Side-chain changes in a minibinder against a Roseibium SMI1 / KNR4 family protein

The target was an SMI1 / KNR4 family protein from Roseibium, or possibly one domain of it.

Target sequence: MVSIKRWSKEASASKIEEFQQKIGAELPADYVDFLATYNGASFPLDAGFEDEVNEASWPVMMLYHISNTEADLTDDKYTGRFMGWNVLNNTEEMRGQFHLPNGYLCIGRAHEHALIILEISSGALYYFVEQEIENVEDFKEKMVLMANSFSKYWGGLVDEYPIY

Starting minibinder sequence: MTKKEKFLKKLEEEKEKAKEELKNLVKEPINKNFKISLFPVIFLKVMDAAYRLRVGVDFDEGSDYAQDFYEEMIEYFKKLKQ

Structure prediction before any mutation:
């Protein structure tokens, strides 16, 4: 079982609904459960997803929250420092920098410039190492499927990552 | 040298590099957005160093190291603007 530290307040049902309306899509139910329970998580240095199919481990540093920087989110200095590390802000950055297509969200980050991507319609999770991307087709070719659902990903997280 | 000592030495090297970069930015106006954007960049430098050197720095510890680094950079930038 992976060690998890929360760094944001869990998202209320109304906050999740507002977020879904902003993105124009319903989120996978298992990812909604994560937002309603944790709404952002950080992990030990050696944490990662054990991919038994590909015999690989995929590092993870954090999963983002959906609390945005709208003016009235001022809880404490620690979360204030990382308010910009939310799903929407990072998804918008990826759309500009890497041609992230609609229907995908950047939901987390790993070490060494890697990002964790959720495909909304399927619930699939992908690993993407930051690199130059020319267009949407190029971006899709560079993503690597980690898990077919958020639940599979979450249940496969471990504290020890022997690859490095 | 211990892994922790190597990590701390690496952070000092990164501070010196950051100071050189700040010299190139001295003519830019400093604002709230600069301060907000700078801390996350520093945090990633701290965590990347810990990861590469296999030092067990978690999120809370990394935030503390990044805060010290950030404060040093802000103070240095203020001196450059004088």
């Amino acid at each position: 079982m992976v060690s998890i530290k929360r760094w944001s307040k869990e998202a209320s049902a109304s906050k999740i609904e507002e977020f879904q309306q902003k993105i124009g899509a319903e989120l996978p139910a298992d990812y909604v459960d994560f937002l309603a329970t944790y709404n952002g998580a950080s992990f030990p240095l050696d944490a990662g997803f054990e991919d038994e199919v590909n015999e690989a481990s995929w590092p993870v540093m954090m999963l983002y929250h959906i609390s945005n920087t709208e003016a009235d989110l001022t809880d404490d200095k620690y979360t204030g420092r990382f308010m910009g590390w939310n799903v929407l802000n990072n998804t918008e950055e990826m759309r500009g920098q890497f041609h992230l297509p609609n229907g995908y969200l950047c939901i987390g980050r790993a070490h060494e410039h890697a990002l964790i991507i959720l495909e909304i319609s399927s619930g699939a999770l992908y690993y993407f190492v930051e690199q130059e991307i020319e267009n949407v087709e190029d971006f899709k070719e560079k993503m690597v499927l980690m898990a077919n659902s958020f639940s599979k990903y979450w249940g496969g997280l471990v504290d020890e990552y022997p690859i490095y | 040298m211990t892994k922790k000592e190597k990590f701390l030495k690496k952070l000092e090297e990164e501070k010196e590099k950051a100071k050189e970069e700040l010299k190139n930015l001295v003519k830019e106006p400093i604002n709230k957005n600069f301060k907000i954007s700078l801390f996350p960049v520093i945090f990633l430098k701290v965590m990347d160093a810990a990861y590469r050197l296999r030092v067990g720095v978690d999120f809370d510890e990394g935030s503390d190291y990044a805060q010290d680094f950030y404060e040093e950079m802000i103070e240095y930038f203020k001196k450059l603007k004088q």

Nothing was measured in a lab, so every structure and outcome here is a computed prediction.

Trial 1 made the binder change Y51S, and predicted affinity declined. In the binder's second helix, Tyr51 had rested against the target's Leu45, His111 and Glu112, whereas serine only grazed Glu112. Elsewhere, binder Arg52 lost its salt bridge to target Glu112, and binder Leu44 and Phe59 came away from target Met61 and Trp7, respectively. A new salt bridge from binder Asp64 to target Arg81 apparently could not compensate. The starting design remained the parent sequence.

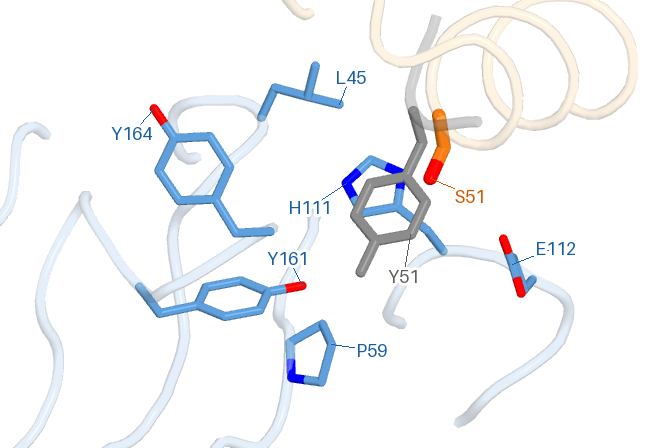
Y51S, with the old side chain in gray, the new one in orange and target residues, including Leu45, His111 and Glu112, in blue. Throughout, dashed lines are the polar contacts of just the one model drawn; some don't hold up in repeat predictions, and the text doesn't count them.

Trial 2 tested F39V, which the model estimated to diminish binding greatly. Binder Phe39, also in helix 2, had lain against the target's Arg81 and Phe82. Valine is hydrophobic too, but probably too short to replace a ring lying across those side chains. The variant could not be placed reliably on the target, so its contacts were unknown, and it was dropped.

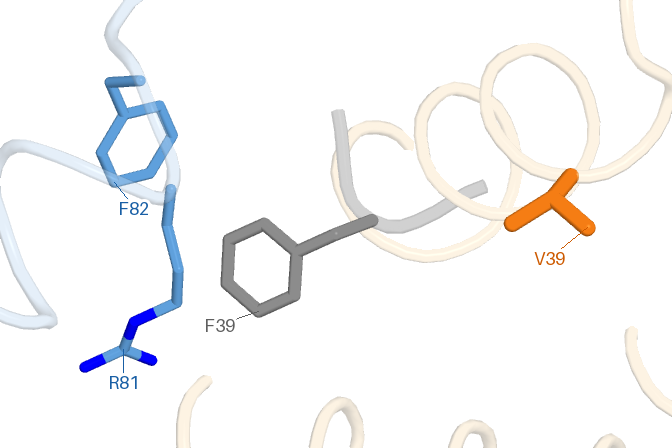
F39V overlaid on the parent pose, beside target Arg81 and Phe82.

In trial 3, the predicted outcome of G56F was a large loss of binding. Gly56 sat in the binder loop between helices 2 and 3, just brushing target Leu45. No dependable bound structure emerged for the variant. The loop may have needed glycine's backbone freedom or lacked room for a ring, and the glycine was kept.

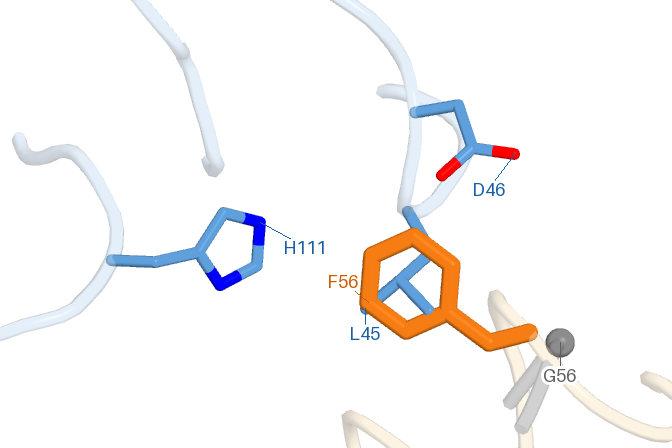
G56F overlaid on the parent pose, near target Leu45, Asp46 and His111.

Trial 4 combined L44E and F59L, and computed affinity fell. Binder Leu44 had nestled against target Met61, Trp85 and Arg109, while binder Phe59, in helix 3, had met target Trp7, Ser42, Met62, Tyr78 and Phe82. Burying a carboxylate or shrinking the aromatic group could each have been costly, but the new binding geometry was uncertain and the effects could not be separated. Neither change was retained.

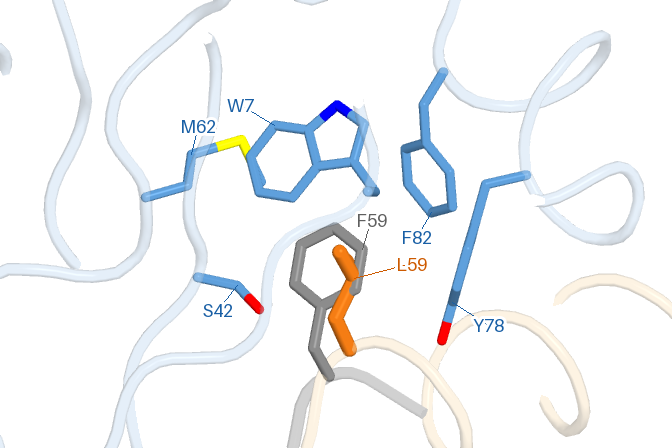
F59L among target Trp7, Ser42, Met62, Tyr78 and Phe82.

Trial 5 introduced A50S, which was estimated to weaken binding sharply. Ala50, in binder helix 2, had made only glancing contact with target Leu45, and the serine variant had no trustworthy placement. The contacts did not explain so large an effect from one added hydroxyl. The parent sequence stood.

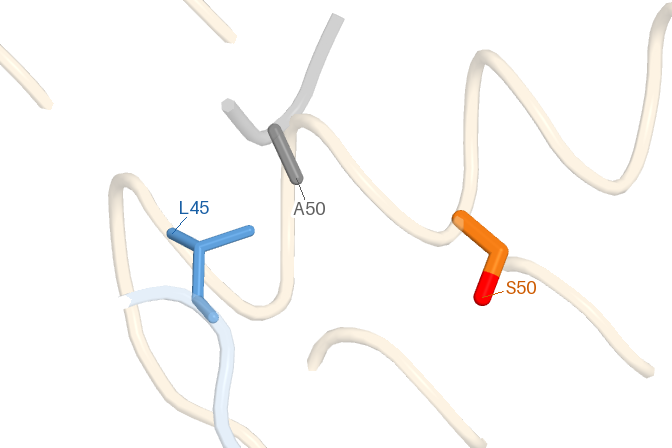
A50S overlaid on the parent pose, next to target Leu45.

In trial 6, D48K gave a large predicted loss of binding. Asp48, in binder helix 2, had only just reached target Glu112. A lysine near that glutamate might look attractive on charge alone, but the model found no convincing complex for it. The old contact offered no clear explanation, and Asp48 stayed.

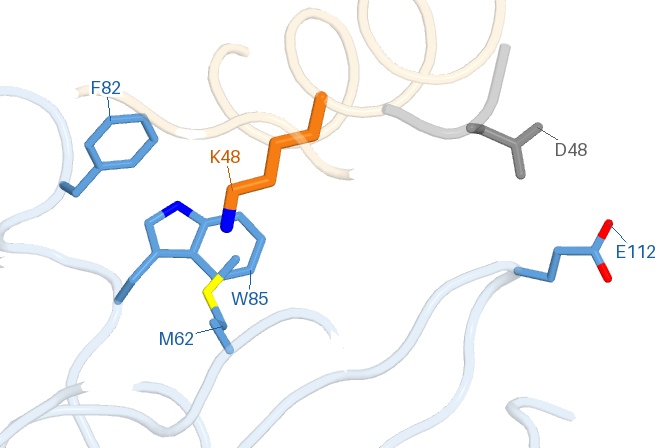
D48K overlaid on the parent pose, with target Met62, Phe82, Trp85 and Glu112.

Trial 7 paired F59I with D60Y, and modelled affinity dropped steeply. Binder Phe59 had filled the patch around target Trp7, Met62 and Phe82, and its neighbor Asp60 had formed a salt bridge with target Lys5 and a hydrogen bond with target Tyr78. Losing the ring at 59, the charge at 60, or both could account for the result. The variant's own contacts were unresolved, and it was discarded.

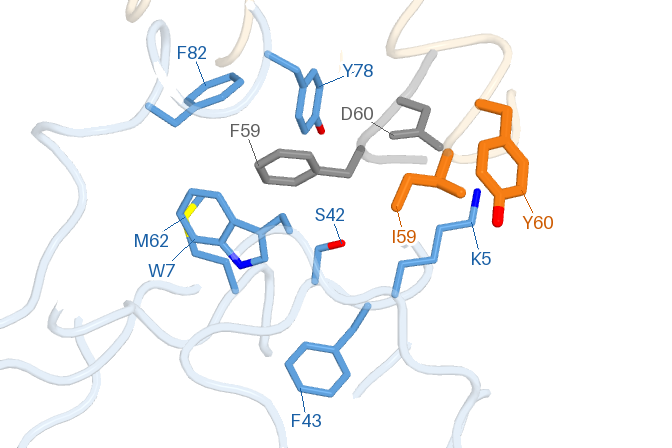
F59I and D60Y overlaid on the parent pose, with target residues including Lys5, Trp7, Tyr78 and Phe82.

Trial 8 tried D48Y with V55F, which the model judged to diminish binding greatly. Binder Asp48 and the loop residue Val55 had merely skimmed target Glu112 and Leu45, respectively. Larger side chains can sometimes turn such light contacts into real packing, but here no reliable arrangement appeared. Crowding by either ring was one possible cause, and both changes were set aside.

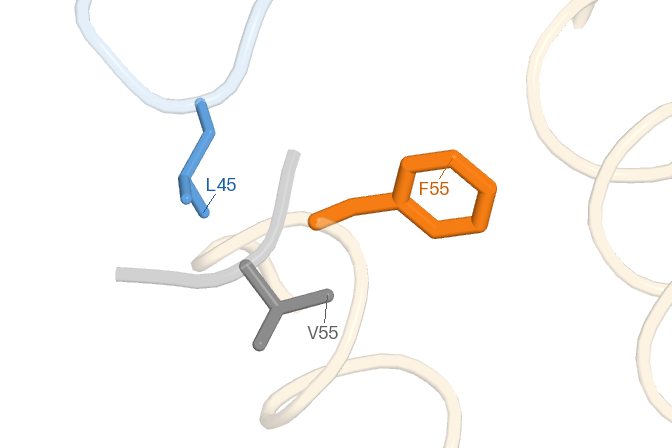
V55F overlaid on the parent pose, beside target Leu45.

In trial 9, the computed outcome of Y51F was a large loss of binding. The change preserved the binder ring that had leaned on target Leu45, His111 and Glu112, yet the binder's position became uncertain. Since serine had also fared worse, the site seemed to favor the whole tyrosine, with both ring and polar tip, although no hydrogen bond had been identified for that hydroxyl. Tyr51 was kept.

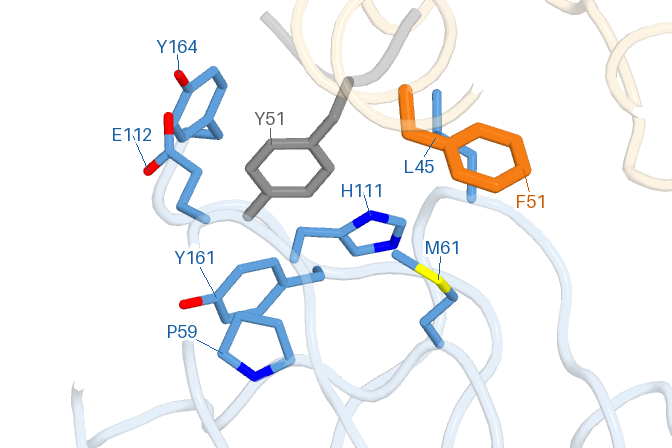
Y51F overlaid on the parent pose, with target residues including Leu45, His111 and Glu112.

For the F39N variant in trial 10, predicted affinity declined sharply. A small polar amide replaced the binder ring that had covered target Arg81 and Phe82, and no credible complex resulted. Taken with F39V, this suggested that the position needed a broad, flat surface that neither smaller residue supplied. The parent sequence was unchanged.

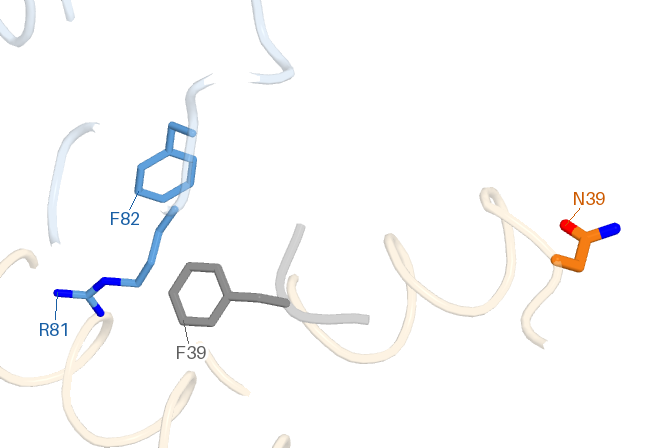
F39N overlaid on the parent pose, against target Arg81 and Phe82.

Trial 11 tested P40I, which was estimated to reduce binding severely. Pro40, in binder helix 2, had sat against target Trp85. Isoleucine could in principle cover a tryptophan too, but the model did not settle on a bound position for it. Its branched, nonpolar shape may have suited the space poorly, and it was not adopted.

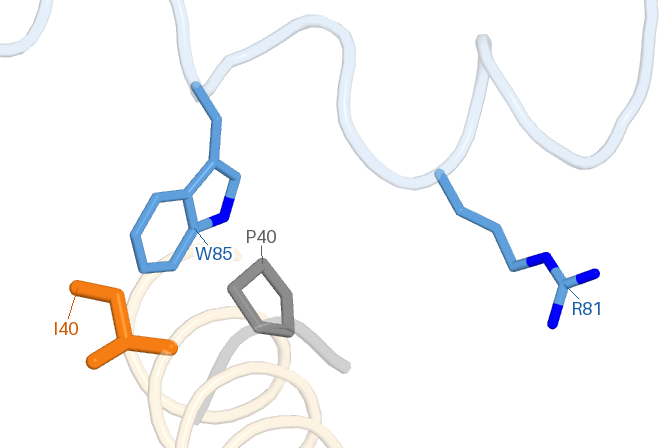
P40I overlaid on the parent pose, near target Arg81 and Trp85.

In trial 12, D48S with R54Y produced a large predicted loss of binding. Binder Asp48 had been at the fringe of target Glu112, and Arg54, in the binder loop, had lightly touched target Leu45, Asp46, Ile163 and Tyr164. With the new contacts undetermined, the cause was unclear. Lysine, tyrosine and serine at 48 had all accompanied losses, but only lysine was tested alone. The pair was dropped.

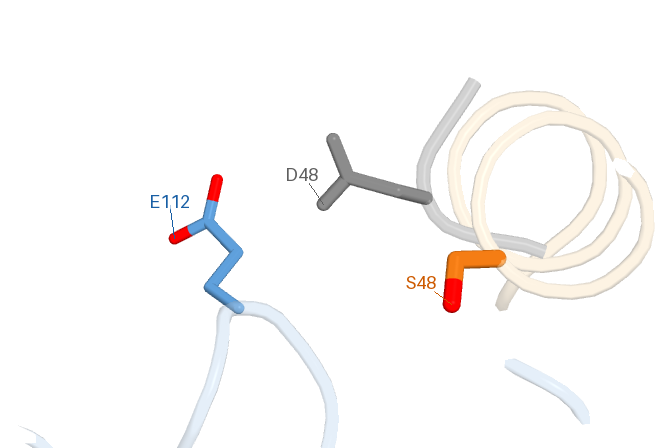
D48S overlaid on the parent pose, beside target Glu112.

Trial 13 combined L44R and D60A, and computed affinity fell far below that of the parent sequence. Arginine put a positive charge where the binder's leucine had met target Met61, Trp85 and the likewise positive Arg109. Alanine removed the binder carboxylate that had engaged target Lys5 and Tyr78. Either could have hurt, and there was no dependable structure to consult. Neither was carried forward.

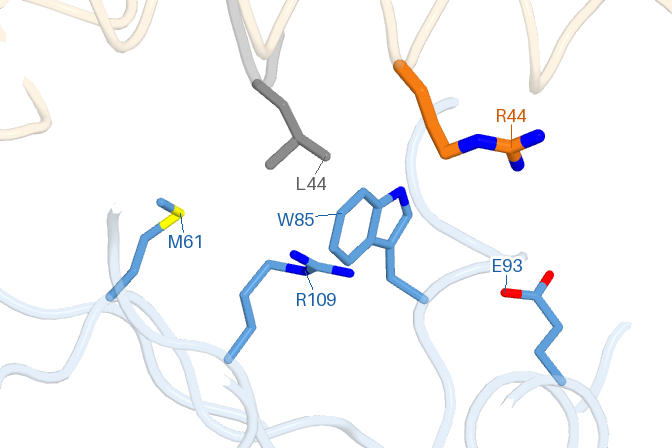
L44R overlaid on the parent pose, among target Met61, Trp85, Glu93 and Arg109.

Trial 14 paired V55P with Q67N, which the model estimated to weaken binding greatly. Binder Val55 had grazed target Leu45, while Gln67, in binder helix 3, had lain along target Arg81 and hydrogen bonded to it. Proline may have distorted the loop, or the shorter asparagine may have fallen out of reach. The variant's placement was too doubtful to tell, and the parent sequence stayed.

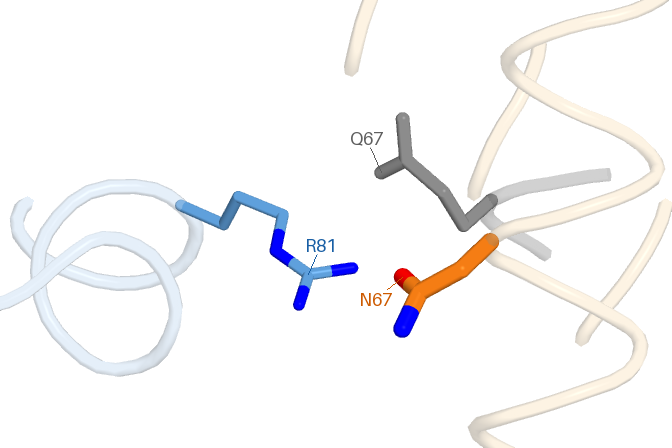
Q67N overlaid on the parent pose, next to target Arg81.

In trial 15, the predicted outcome of V55N with F59K was a large loss of binding. Binder Val55 had hardly engaged target Leu45, but binder Phe59 had been surrounded by target Trp7, Met62, Tyr78 and Phe82, an unpromising place for a charge. This variant also lacked a reliable bound structure and was rejected. Every replacement of Phe59 had coincided with a loss, though always alongside another change.

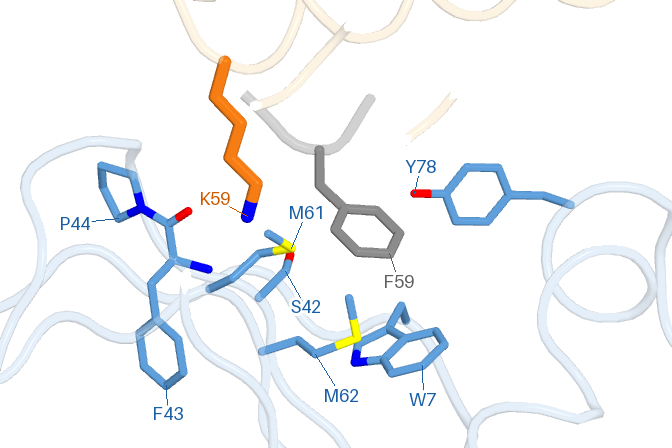
F59K overlaid on the parent pose, with target residues including Trp7, Ser42, Met62 and Tyr78.

For the P40K variant in trial 16, predicted affinity improved greatly. Where the binder's proline had touched only target Trp85, lysine lay along both Gly84 and Trp85. It also hydrogen bonded to the target's Gly84 backbone and to Asn90, and formed a salt bridge with Glu93. Elsewhere, binder Asp64 gained a salt bridge to target Arg81.

Lysine probably suited this spot because its hydrocarbon stem could cover the tryptophan while its charged tip reached the polar groups beyond. Removing a proline from the helix was unlikely to be the whole reason, since P40I had done that too. The P40K variant became the parent sequence.

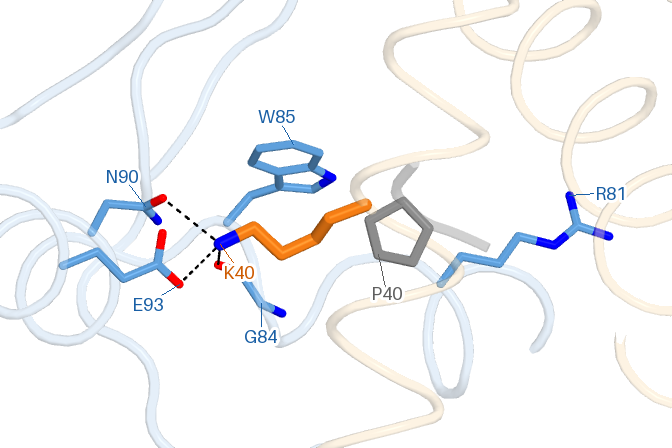
P40K with target Arg81, Gly84, Trp85, Asn90 and Glu93.

Trial 17 added F43Y and L53N to that parent sequence, and the model estimated that they boosted binding. In binder helix 2, Phe43 had contacted target Met62, Phe82 and Trp85, and tyrosine kept Met62 and Trp85. Binder position 53 had no consistent target contact as either leucine or asparagine. Elsewhere, binder Arg54 settled against target Leu45, and binder Phe59 gained target Trp85 while losing Ser42. Hydrogen bonds from binder Asp48 to the target's Glu112 backbone and from binder Asp60 to target Tyr78 disappeared.

A small shift in packing may have helped, but the contacts did not clearly explain the gain, and neither change could be credited alone. Both were kept.

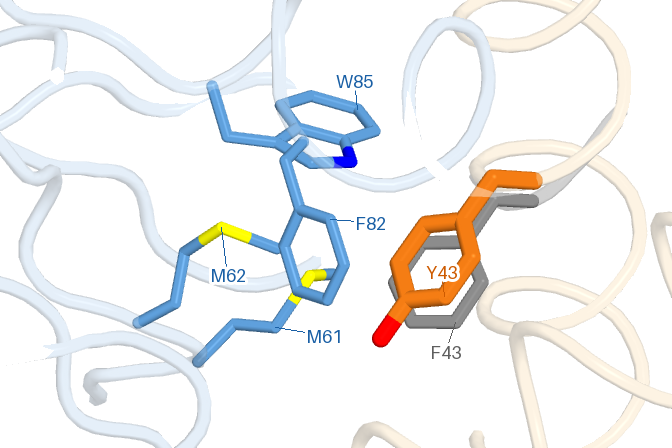
F43Y among target Met61, Met62, Phe82 and Trp85.

The best design overall carried P40K, F43Y and L53N. Its interface was modelled with confidence, and it was predicted to bind far better than the starting design.

Final sequence: MTKKEKFLKKLEEEKEKAKEELKNLVKEPINKNFKISLFKVIYLKVMDAAYRNRVGVDFDEGSDYAQDFYEEMIEYFKKLKQ

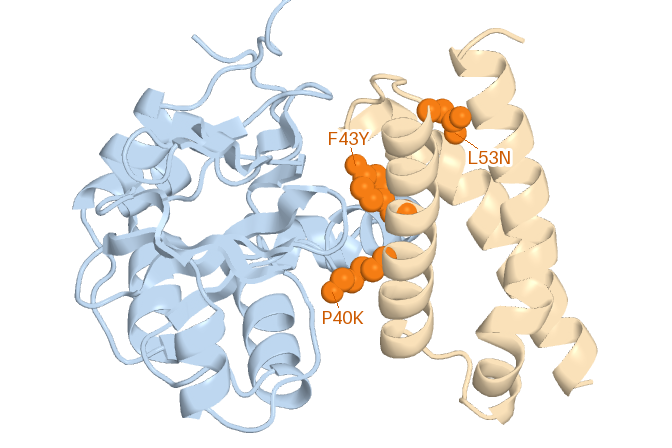
The whole final complex, with the target in pale blue, the binder in pale orange and the side chains from P40K, F43Y and L53N as orange spheres.

For this target, the predictions favored a hydrophobic and aromatic center supplied by binder helices 2 and 3. The binder's Tyr43, Leu44, Met47 and Phe59 together covered the target's Trp7, Met61, Met62, Phe82 and Trp85. Flanking them, the preferred binder residues were phenylalanine at 39, against target Gly80 and Arg81, and tyrosine at 51, against target Leu45, His111 and Glu112. Binder Lys32 and Ile36 extended the packing to target Thr79 and Met83, though neither was varied.

Around that center, the predictions favored charged side chains with a partner in reach. The clearest case was the long, positive Lys40, which ran past target Trp85 to Asn90 and Glu93. In the final model, binder Arg54, Asp60 and Asp64 also paired with target Asp46, Lys5 and Arg81, respectively.

The predictions argued against smaller residues at binder positions 39 and 51, and against isoleucine at 40. On the weaker evidence of paired changes, they also disfavored charge at 44 and replacing Phe59 or Asp60. Light contact did not make a position free to vary, since D48K, A50S and G56F each brought a large predicted loss, so the favored choice was to keep the binder's Asp48, Ala50 and Gly56.